# Varying a minibinder against invasion protein IalB

The target was invasion protein IalB from Hyphomicrobiales.

Target sequence: MIRTALVAACLVLSAQGAVEAANPRSLGQFNDWNAAIYEDGDTQRCFILGEPAAKEPSGLRHGEVFFFVQTGKSGDDTESSFQAGYAFAKDSTVSVTIGDESFRMLTQGSNAWLERLEREPALLAAMRGGRDMVLEARSARGNVTTYRFSLTGVTAASRMLARCDADAVRS

Starting binder: ESREERIKRRIMKMLEALLEALEEDGVLDERVVRQADRLLQMFPDDPGADELREMFERLIEEFEERQ

Folding the sequences together gives this model.
């Protein structure tokens, strides 16, 4: 009776306790800007995530405040978003100022996106060329809030975005 | 805390805020939904995101039933 010996050999091949979960992988931190990559099915996507250097008024509870730029397969396909730790005033907008350039973001809850999606390339270019990005928002409680993001490191961080699908070719 | 763990923690905070906005506003905002879906795709097999994924799916179903 030799039928029982085959079952034990198959169990040795089942070292499958490790789950290969996709997590964002860091591409580096460039001053206040973190670049990362993740896999979305068979594609890779990249993003940069920035934190403000200043939040005003200083006595207000701002919560978590982020600026987020994500791209798909190319550096020209970007989407920017802004998030605060509070709800924005209903139907309010967020103004974005970089030097002489200005942009407007529409709000929903605690989030904001560019009013005009065709302005996304212009926003990223302004971020690469500027020194500071200043956002002004209105909270649902009626406060005017201001955030200054240092743009130091954005050019280096955003170059990682341009490598997202090129990484599949270059590696 | 590694840089990757810090990034993950911040993304999870963003995701939590997006889902709260969907729940509180009672409106299916396309930008909120798209962003939440994108952030969930970063963690397709991560048990730490399972509760948030389930909440997202429940909220979408509830909004669709109201439409």
């Amino acid at each position: 009776m030799i039928r029982t010996a085959l079952v034990a050999a198959c169990l040795v091949l089942s070292a499958q306790g490790a789950v290969e979960a996709a997590n964002p992988r860091s591409l580096g931190q460039f001053n206040d800007w973190n670049a990362a990559i993740y896999e979305d099915g068979d594609t890779q996507r990249c993003f940069i995530l920035g934190e403000p250097a200043a939040k005003e008024p200083s006595g207000l509870r701002h919560g978590e405040v982020f600026f987020f730029v994500q791209t798909g397969k190319s550096g020209d396909d970007t989407e920017s978003s802004f998030q605060a730790g509070y709800a924005f005033a209903k139907d309010s907008t967020v103004s974005v100022t970089i030097g002489d350039e200005s942009f407007r973001m529409l709000t929903q809850g605690s989030n904001a996106w560019l009013e005009r999606l065709e302005r996304e390339p212009a926003l990223l270019a302004a971020m690469r060329g500027g020194r500071d990005m200043v956002l002004e928002a209105r909270s649902a409680r009626g406060n005017v809030t201001t955030y200054r993001f240092s743009l130091t490191g954005v050019t280096a961080a955003s170059r990682m975005l341009a490598r997202c699908d090129a990484d599949a070719v270059r590696s | 805390e590694s840089r990757e763990e810090r990034i993950k923690r911040r993304i999870m905070k963003m995701l939590e805020a997006l889902l709260e906005a969907l729940e509180e506003d009672g409106v299916l905002d396309e930008r909120v939904v798209r962003q939440a879906d994108r952030l969930l795709q970063m963690f397709p097999d991560d048990p730490g995101a399972d509760e948030l994924r389930e909440m997202f799916e429940r909220l979408i179903e509830e909004f669709e039933e109201r439409q």

Every structure and change in binding described here was predicted by computer, not measured at the bench.

## Design 1: Arg34→Lys and Gln35→Arg

With Arg34→Lys and Gln35→Arg, the binder underperformed the starting design in silico, so the latter remained the reference. Lys34 preserved the salt bridge to target Glu79. Gln35 had rested against target Phe68 and hydrogen-bonded to Ser81, whereas the longer arginine reached the target's Ser80 backbone and Trp113, perhaps a poorer fit.

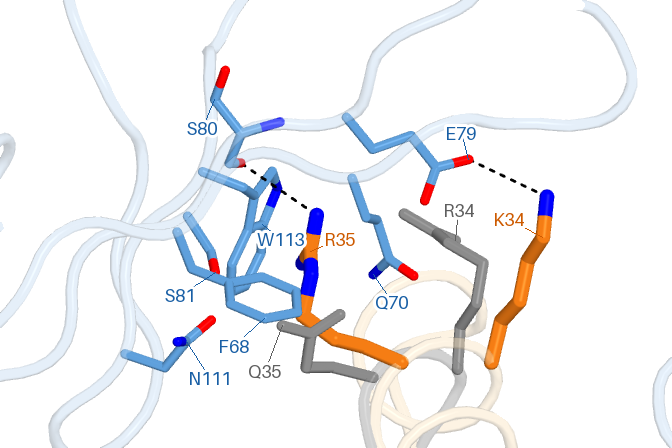
Gln35→Arg and Arg34→Lys near target Phe68, Glu79, Ser81 and Trp113, with old side chains gray, new ones orange and target residues blue. Dashes in these pictures mark polar contacts in a single prediction; the text counts only contacts that most of the models share.

## Design 2: Arg38→Phe and Asp46→Tyr

Arg38→Phe and Asp46→Tyr were predicted to stabilize the complex, and this design became the reference. In the binder's second helix, Arg38 had paired with target Glu79 but lay near the like-charged Arg45. Phenylalanine instead nestled against the target's Arg45, Phe47, Phe68 and Gln70, plausibly trading repulsion for nonpolar packing. Loop position 46 made no lasting target contact either way, though its contribution was not isolated.

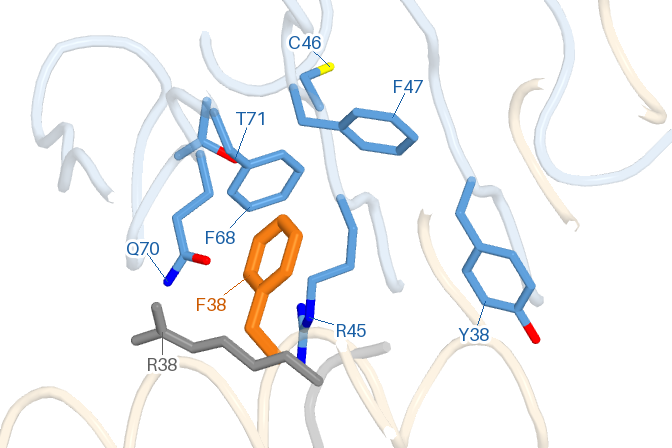
Arg38→Phe among target Arg45, Phe47, Phe68 and Gln70.

## Design 3: Arg10→Lys and Ala17→Arg

Arg10→Lys and Ala17→Arg, both in the first helix, improved the modelled interface and were carried into a new reference. Lys10 retained the salt bridge to target Glu51 and lay against Leu49 and Phe66. Ala17 had only grazed the target, but arginine hydrogen-bonded to its Gln83 and the backbones of Glu64 and Ala84, while the residue's own backbone bonded to Asn111. Arginine's reach and multiple donors probably suited this polar patch.

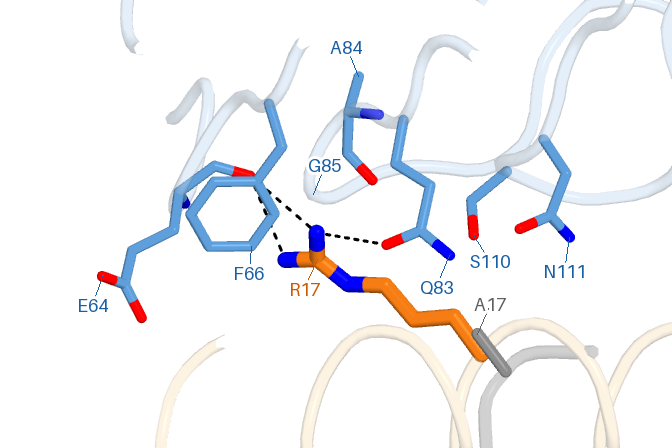
Ala17→Arg beside target Glu64, Gln83, Ala84 and Asn111.

## Design 4: Ile7→Asn and Met42→Ala

The modelled interface deteriorated sharply with Ile7→Asn and Met42→Ala, and both were dropped. Asn7 hydrogen-bonded to target Asn34 but lost isoleucine's packing against Phe47. Ala42, in the second helix, still touched target Tyr38 but also left Phe47. Withdrawing two nonpolar neighbors from one ring may have been the cost.

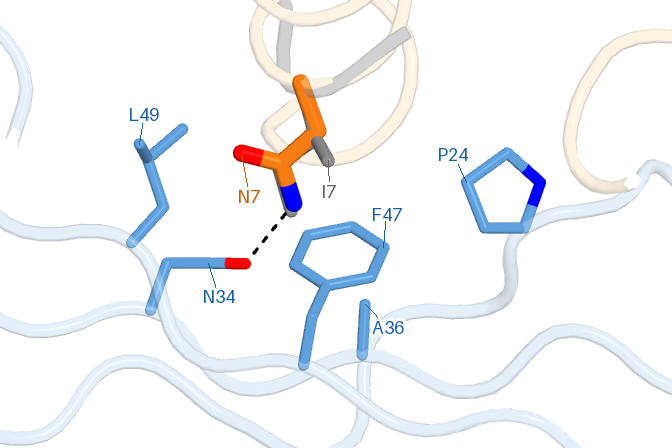
Ile7→Asn near target Asn34 and Phe47.

## Design 5: Val32→Ile and Met42→Ala

Val32→Ile with Met42→Ala performed about as well as the reference in silico and was not adopted. Ile32, in the second helix, kept valine's contact with target Trp113 and added Gln108. Ala42 again lost target Phe47, which seemed tolerable with Ile7 present.

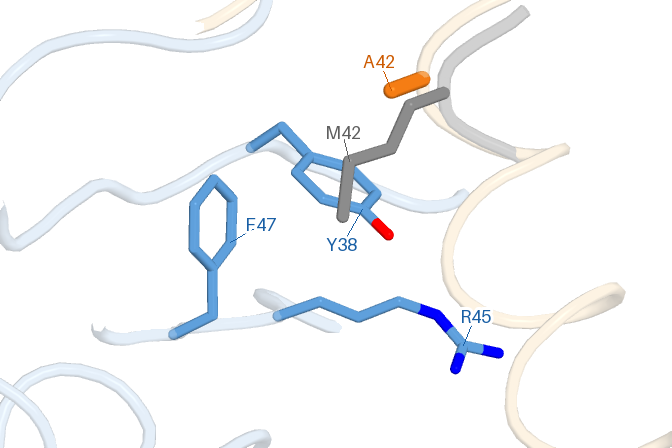
Met42→Ala beside target Tyr38 and Phe47.

## Design 6: Ser2→Thr and Ile11→Phe

Ser2→Thr and Ile11→Phe were predicted to destabilize the complex severely, so the reference stood. Neither residue at position 2 steadily touched the target. Phe11 added target Pro24 and Phe68 to isoleucine's Phe47 contact, but binder Ile7 lost Phe47 and Leu18 lost Trp113. The bulky ring may have disturbed how the first helix sat.

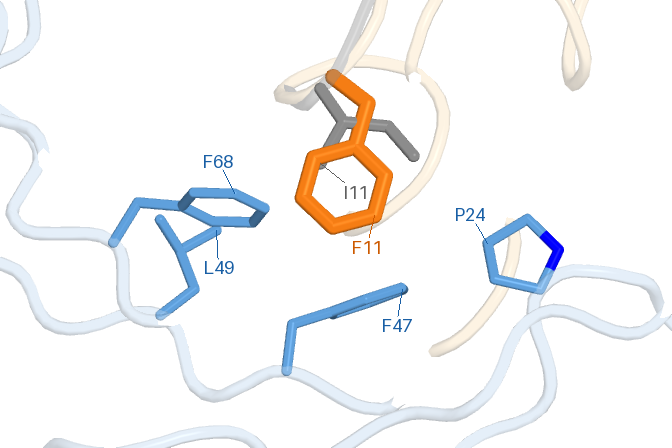
Ile11→Phe among target Pro24, Phe47 and Phe68.

## Design 7: Ile7→Asn and Glu24→Gln

Ile7→Asn and Glu24→Gln left predicted stability essentially unchanged and were not retained. Position 24 had no persistent target contact, and Asn7 again exchanged packing on target Phe47 for a hydrogen bond to Asn34. Alongside designs 4 and 5, this suggested that the binder could spare Ile7 or Met42, but not both.

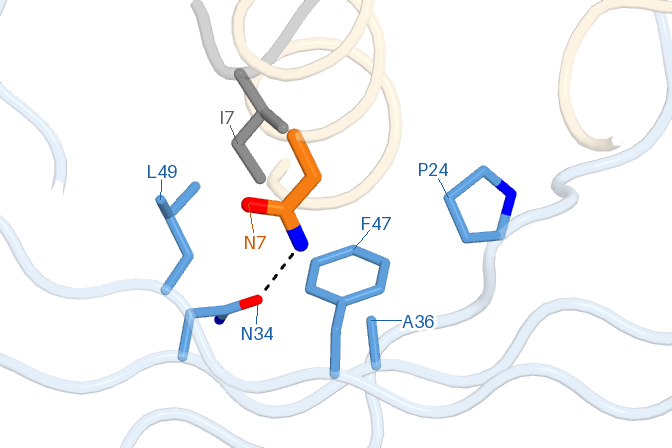
Ile7→Asn next to target Asn34 and Phe47.

## Design 8: Arg17→Tyr and Leu28→Trp

A design carrying Arg17→Tyr and Leu28→Trp greatly underperformed in silico and was discarded. Tyr17 leaned on target Gln83 and Gly85 but reproduced none of arginine's hydrogen bonds. In the loop between the helices, Trp28 only brushed target Gln108, where leucine had packed. Either loss could have contributed.

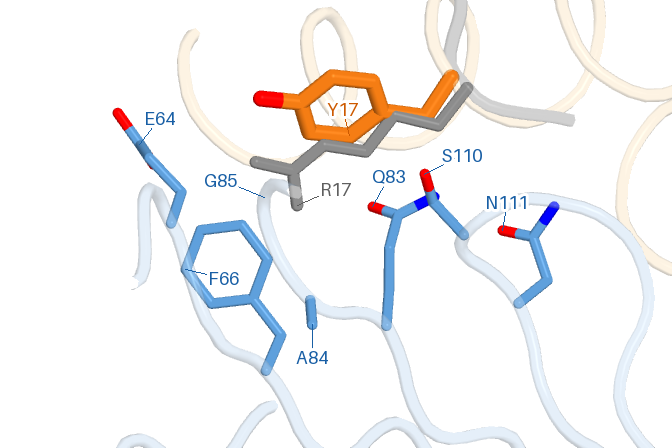
Arg17→Tyr near target Glu64, Gln83, Ala84 and Gly85.

## Design 9: Leu22→His and Phe38→Leu

Under Leu22→His and Phe38→Leu, the modelled interface deteriorated markedly, and the reference was kept. Leu38 held target Arg45 and Gln70 but missed Phe47 and Phe68. His22 lost only a marginal contact with target Gln108, yet nearby binder Arg17 and Leu18 also shed contacts. A polar residue there may have unsettled the first helix, but the cause was unresolved.

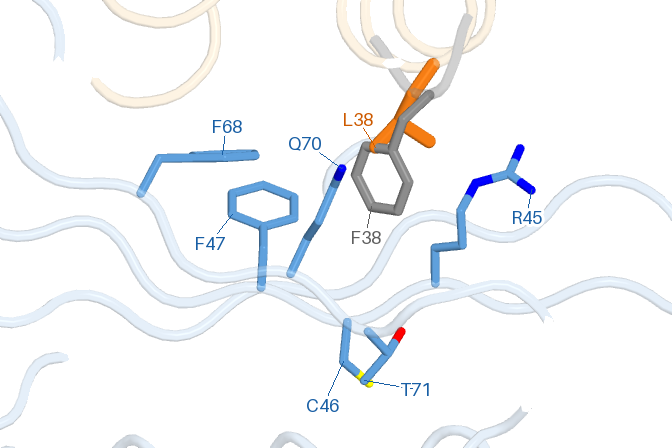
Phe38→Leu among target Arg45, Phe47, Phe68 and Gln70.

## Design 10: Arg3→Asn and Arg9→Lys

Arg3→Asn and Arg9→Lys made little difference in silico and were set aside. Early in the first helix, Asn3 swapped packing against target Ser26 and Gln29 for a hydrogen bond to Asn34. Lys9 gave up a faint contact with target Glu64. Both positions appeared permissive.

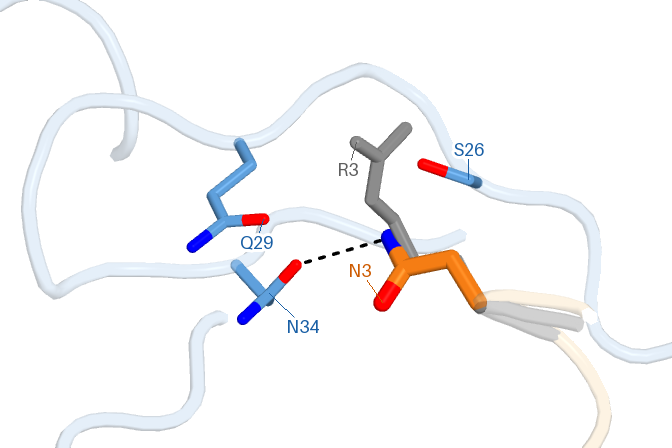
Arg3→Asn near target Ser26, Gln29 and Asn34.

## Design 11: Arg17→Ala and Gln35→Asp

Arg17→Ala and Gln35→Asp were predicted to destabilize the complex strongly, and neither was kept. Alanine erased the hydrogen bonds at position 17. Asp35 bonded to target Gln70 instead of Ser81 and Trp113, and brought negative charge close to Glu79. Lost bonds and repulsion probably both mattered.

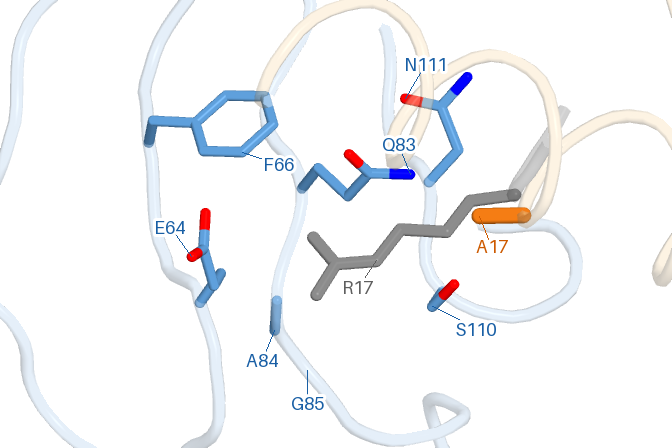
Arg17→Ala beside target Glu64, Gln83, Ala84 and Asn111.

## Design 12: Asp37→Trp and Phe38→Thr

With Asp37→Trp and Phe38→Thr, the modelled interface held roughly level, and the reference stayed. Position 37 went from skimming target Arg45 to skimming Lys73. Thr38 packed against target Tyr38 and Arg45, abandoning Phe47, Phe68 and Gln70. The ring therefore seemed dispensable here, hinting that design 2 owed something to removing arginine's charge, and that losing the ring did not alone explain design 9.

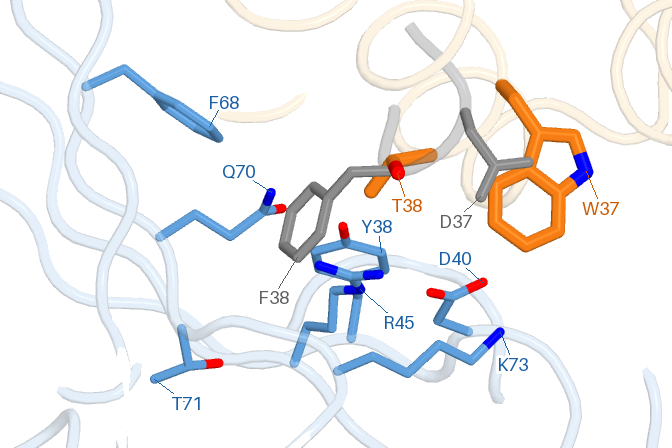
Phe38→Thr and Asp37→Trp near target Tyr38, Arg45, Phe68 and Lys73.

## Design 13: Met14→Ser and Val32→Met

Met14→Ser plus Val32→Met underperformed by a wide margin in silico and was rejected. Met14 had stretched from the first helix across target Phe66, Phe68 and Gln83, whereas serine offered only a hydrogen bond to Gln83. Met32 touched target Gln108 and Trp113, as the tolerated Ile32 had, making the uncovered aromatic patch the likelier cause.

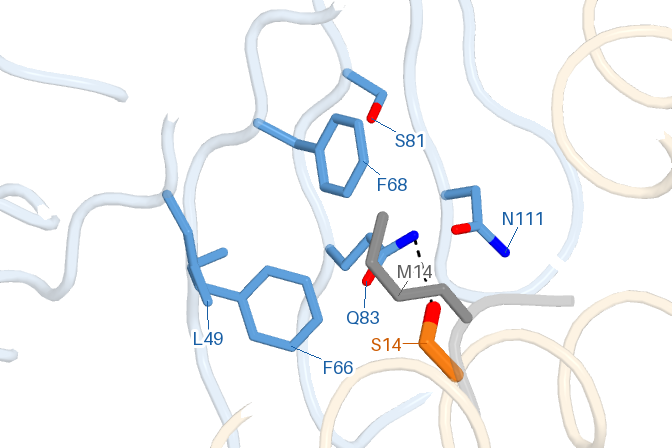
Met14→Ser facing target Phe66, Phe68 and Gln83.

## Design 14: Lys10→Ile and Arg34→Lys

Predicted stability barely moved with Lys10→Ile and Arg34→Lys, so the reference continued. Ile10 kept packing on target Leu49 and Phe66, while binder Arg6 took over the salt bridge to Glu51. Lys34 lost target Glu79 without evident penalty, pointing toward Gln35→Arg as the costlier replacement in design 1.

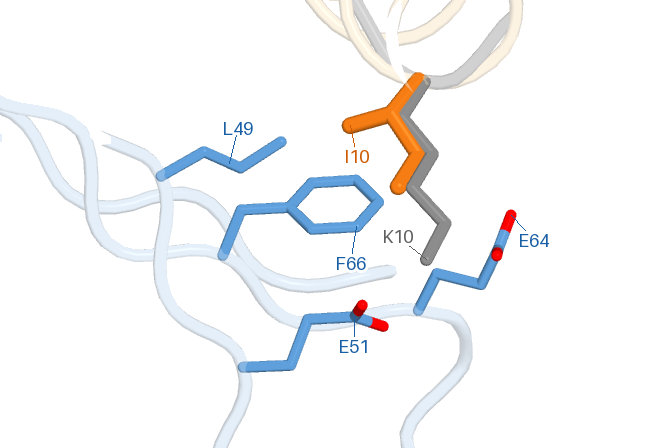
Lys10→Ile beside target Leu49, Glu51 and Phe66.

## Design 15: Lys10→Ala and Asp29→Leu

Lys10→Ala and Asp29→Leu roughly matched the reference in silico without displacing it. Ala10 retained only target Phe66, losing Leu49 and Glu51, and loop position 29 still scarcely reached the target. This tolerance suggested that Arg17 had supplied most of the gain in design 3.

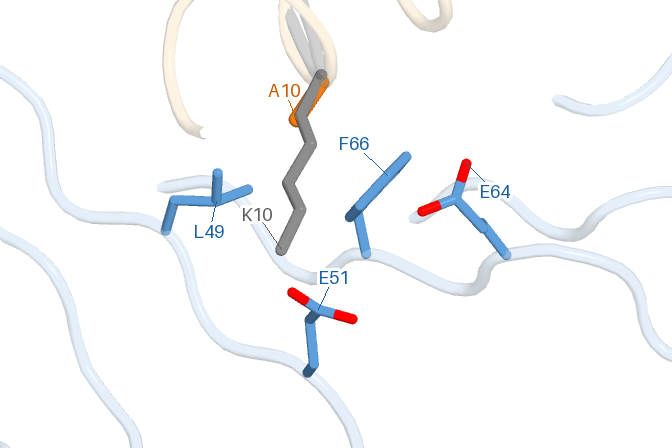
Lys10→Ala near target Leu49, Glu51 and Phe66.

## Design 16: Arg34→Val and Met42→Gln

After Arg34→Val and Met42→Gln, the modelled interface deteriorated steeply, and the reference prevailed. Val34 lost the salt bridge to target Glu79, and Gln42 kept target Tyr38 but lost Phe47. Each loss had been tolerated before, so these contacts did not readily explain the result. Valine's poor helix propensity, or a polar amide beside an aromatic patch, might have contributed.

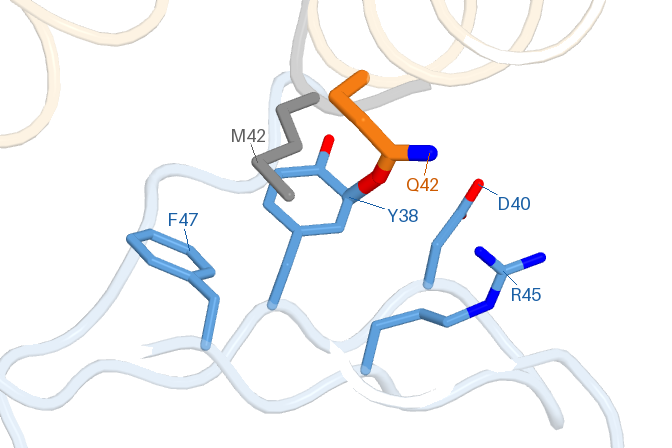
Met42→Gln beside target Tyr38 and Phe47.

## What the predictions favored

Design 3 was the best overall, carrying Arg10→Lys, Ala17→Arg, Arg38→Phe and Asp46→Tyr. It far outperformed the starting binder in silico, with a confidently predicted interface.

Final binder: ESREERIKRKIMKMLERLLEALEEDGVLDERVVRQADFLLQMFPDYPGADELREMFERLIEEFEERQ

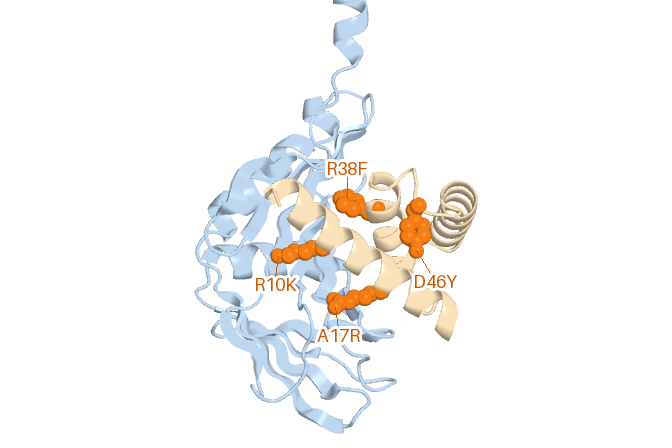
The final complex, with the target pale blue, the binder pale orange and side chains differing from the start as orange spheres.

Because replacements came in pairs, single-position preferences remained inferences. The predictions favored nonpolar cover for the target's Phe47, Phe66 and Phe68: methionine at binder position 14, isoleucine rather than a bulky ring at 11, and at least one of Ile7 and Met42. Position 38 suited an uncharged residue near target Arg45, with phenylalanine in the best design.

Around that patch, the predictions favored arginine at binder position 17, donating hydrogen bonds to target Gln83 and nearby backbone, and neutral glutamine at 35, bonding to target Ser81 and Trp113. Binder positions 3, 9 and 10 were forgiving. The replacements to avoid, on this computed evidence, were those that shrank Met14, removed Arg17, charged position 35 or withdrew both Ile7 and Met42 from target Phe47.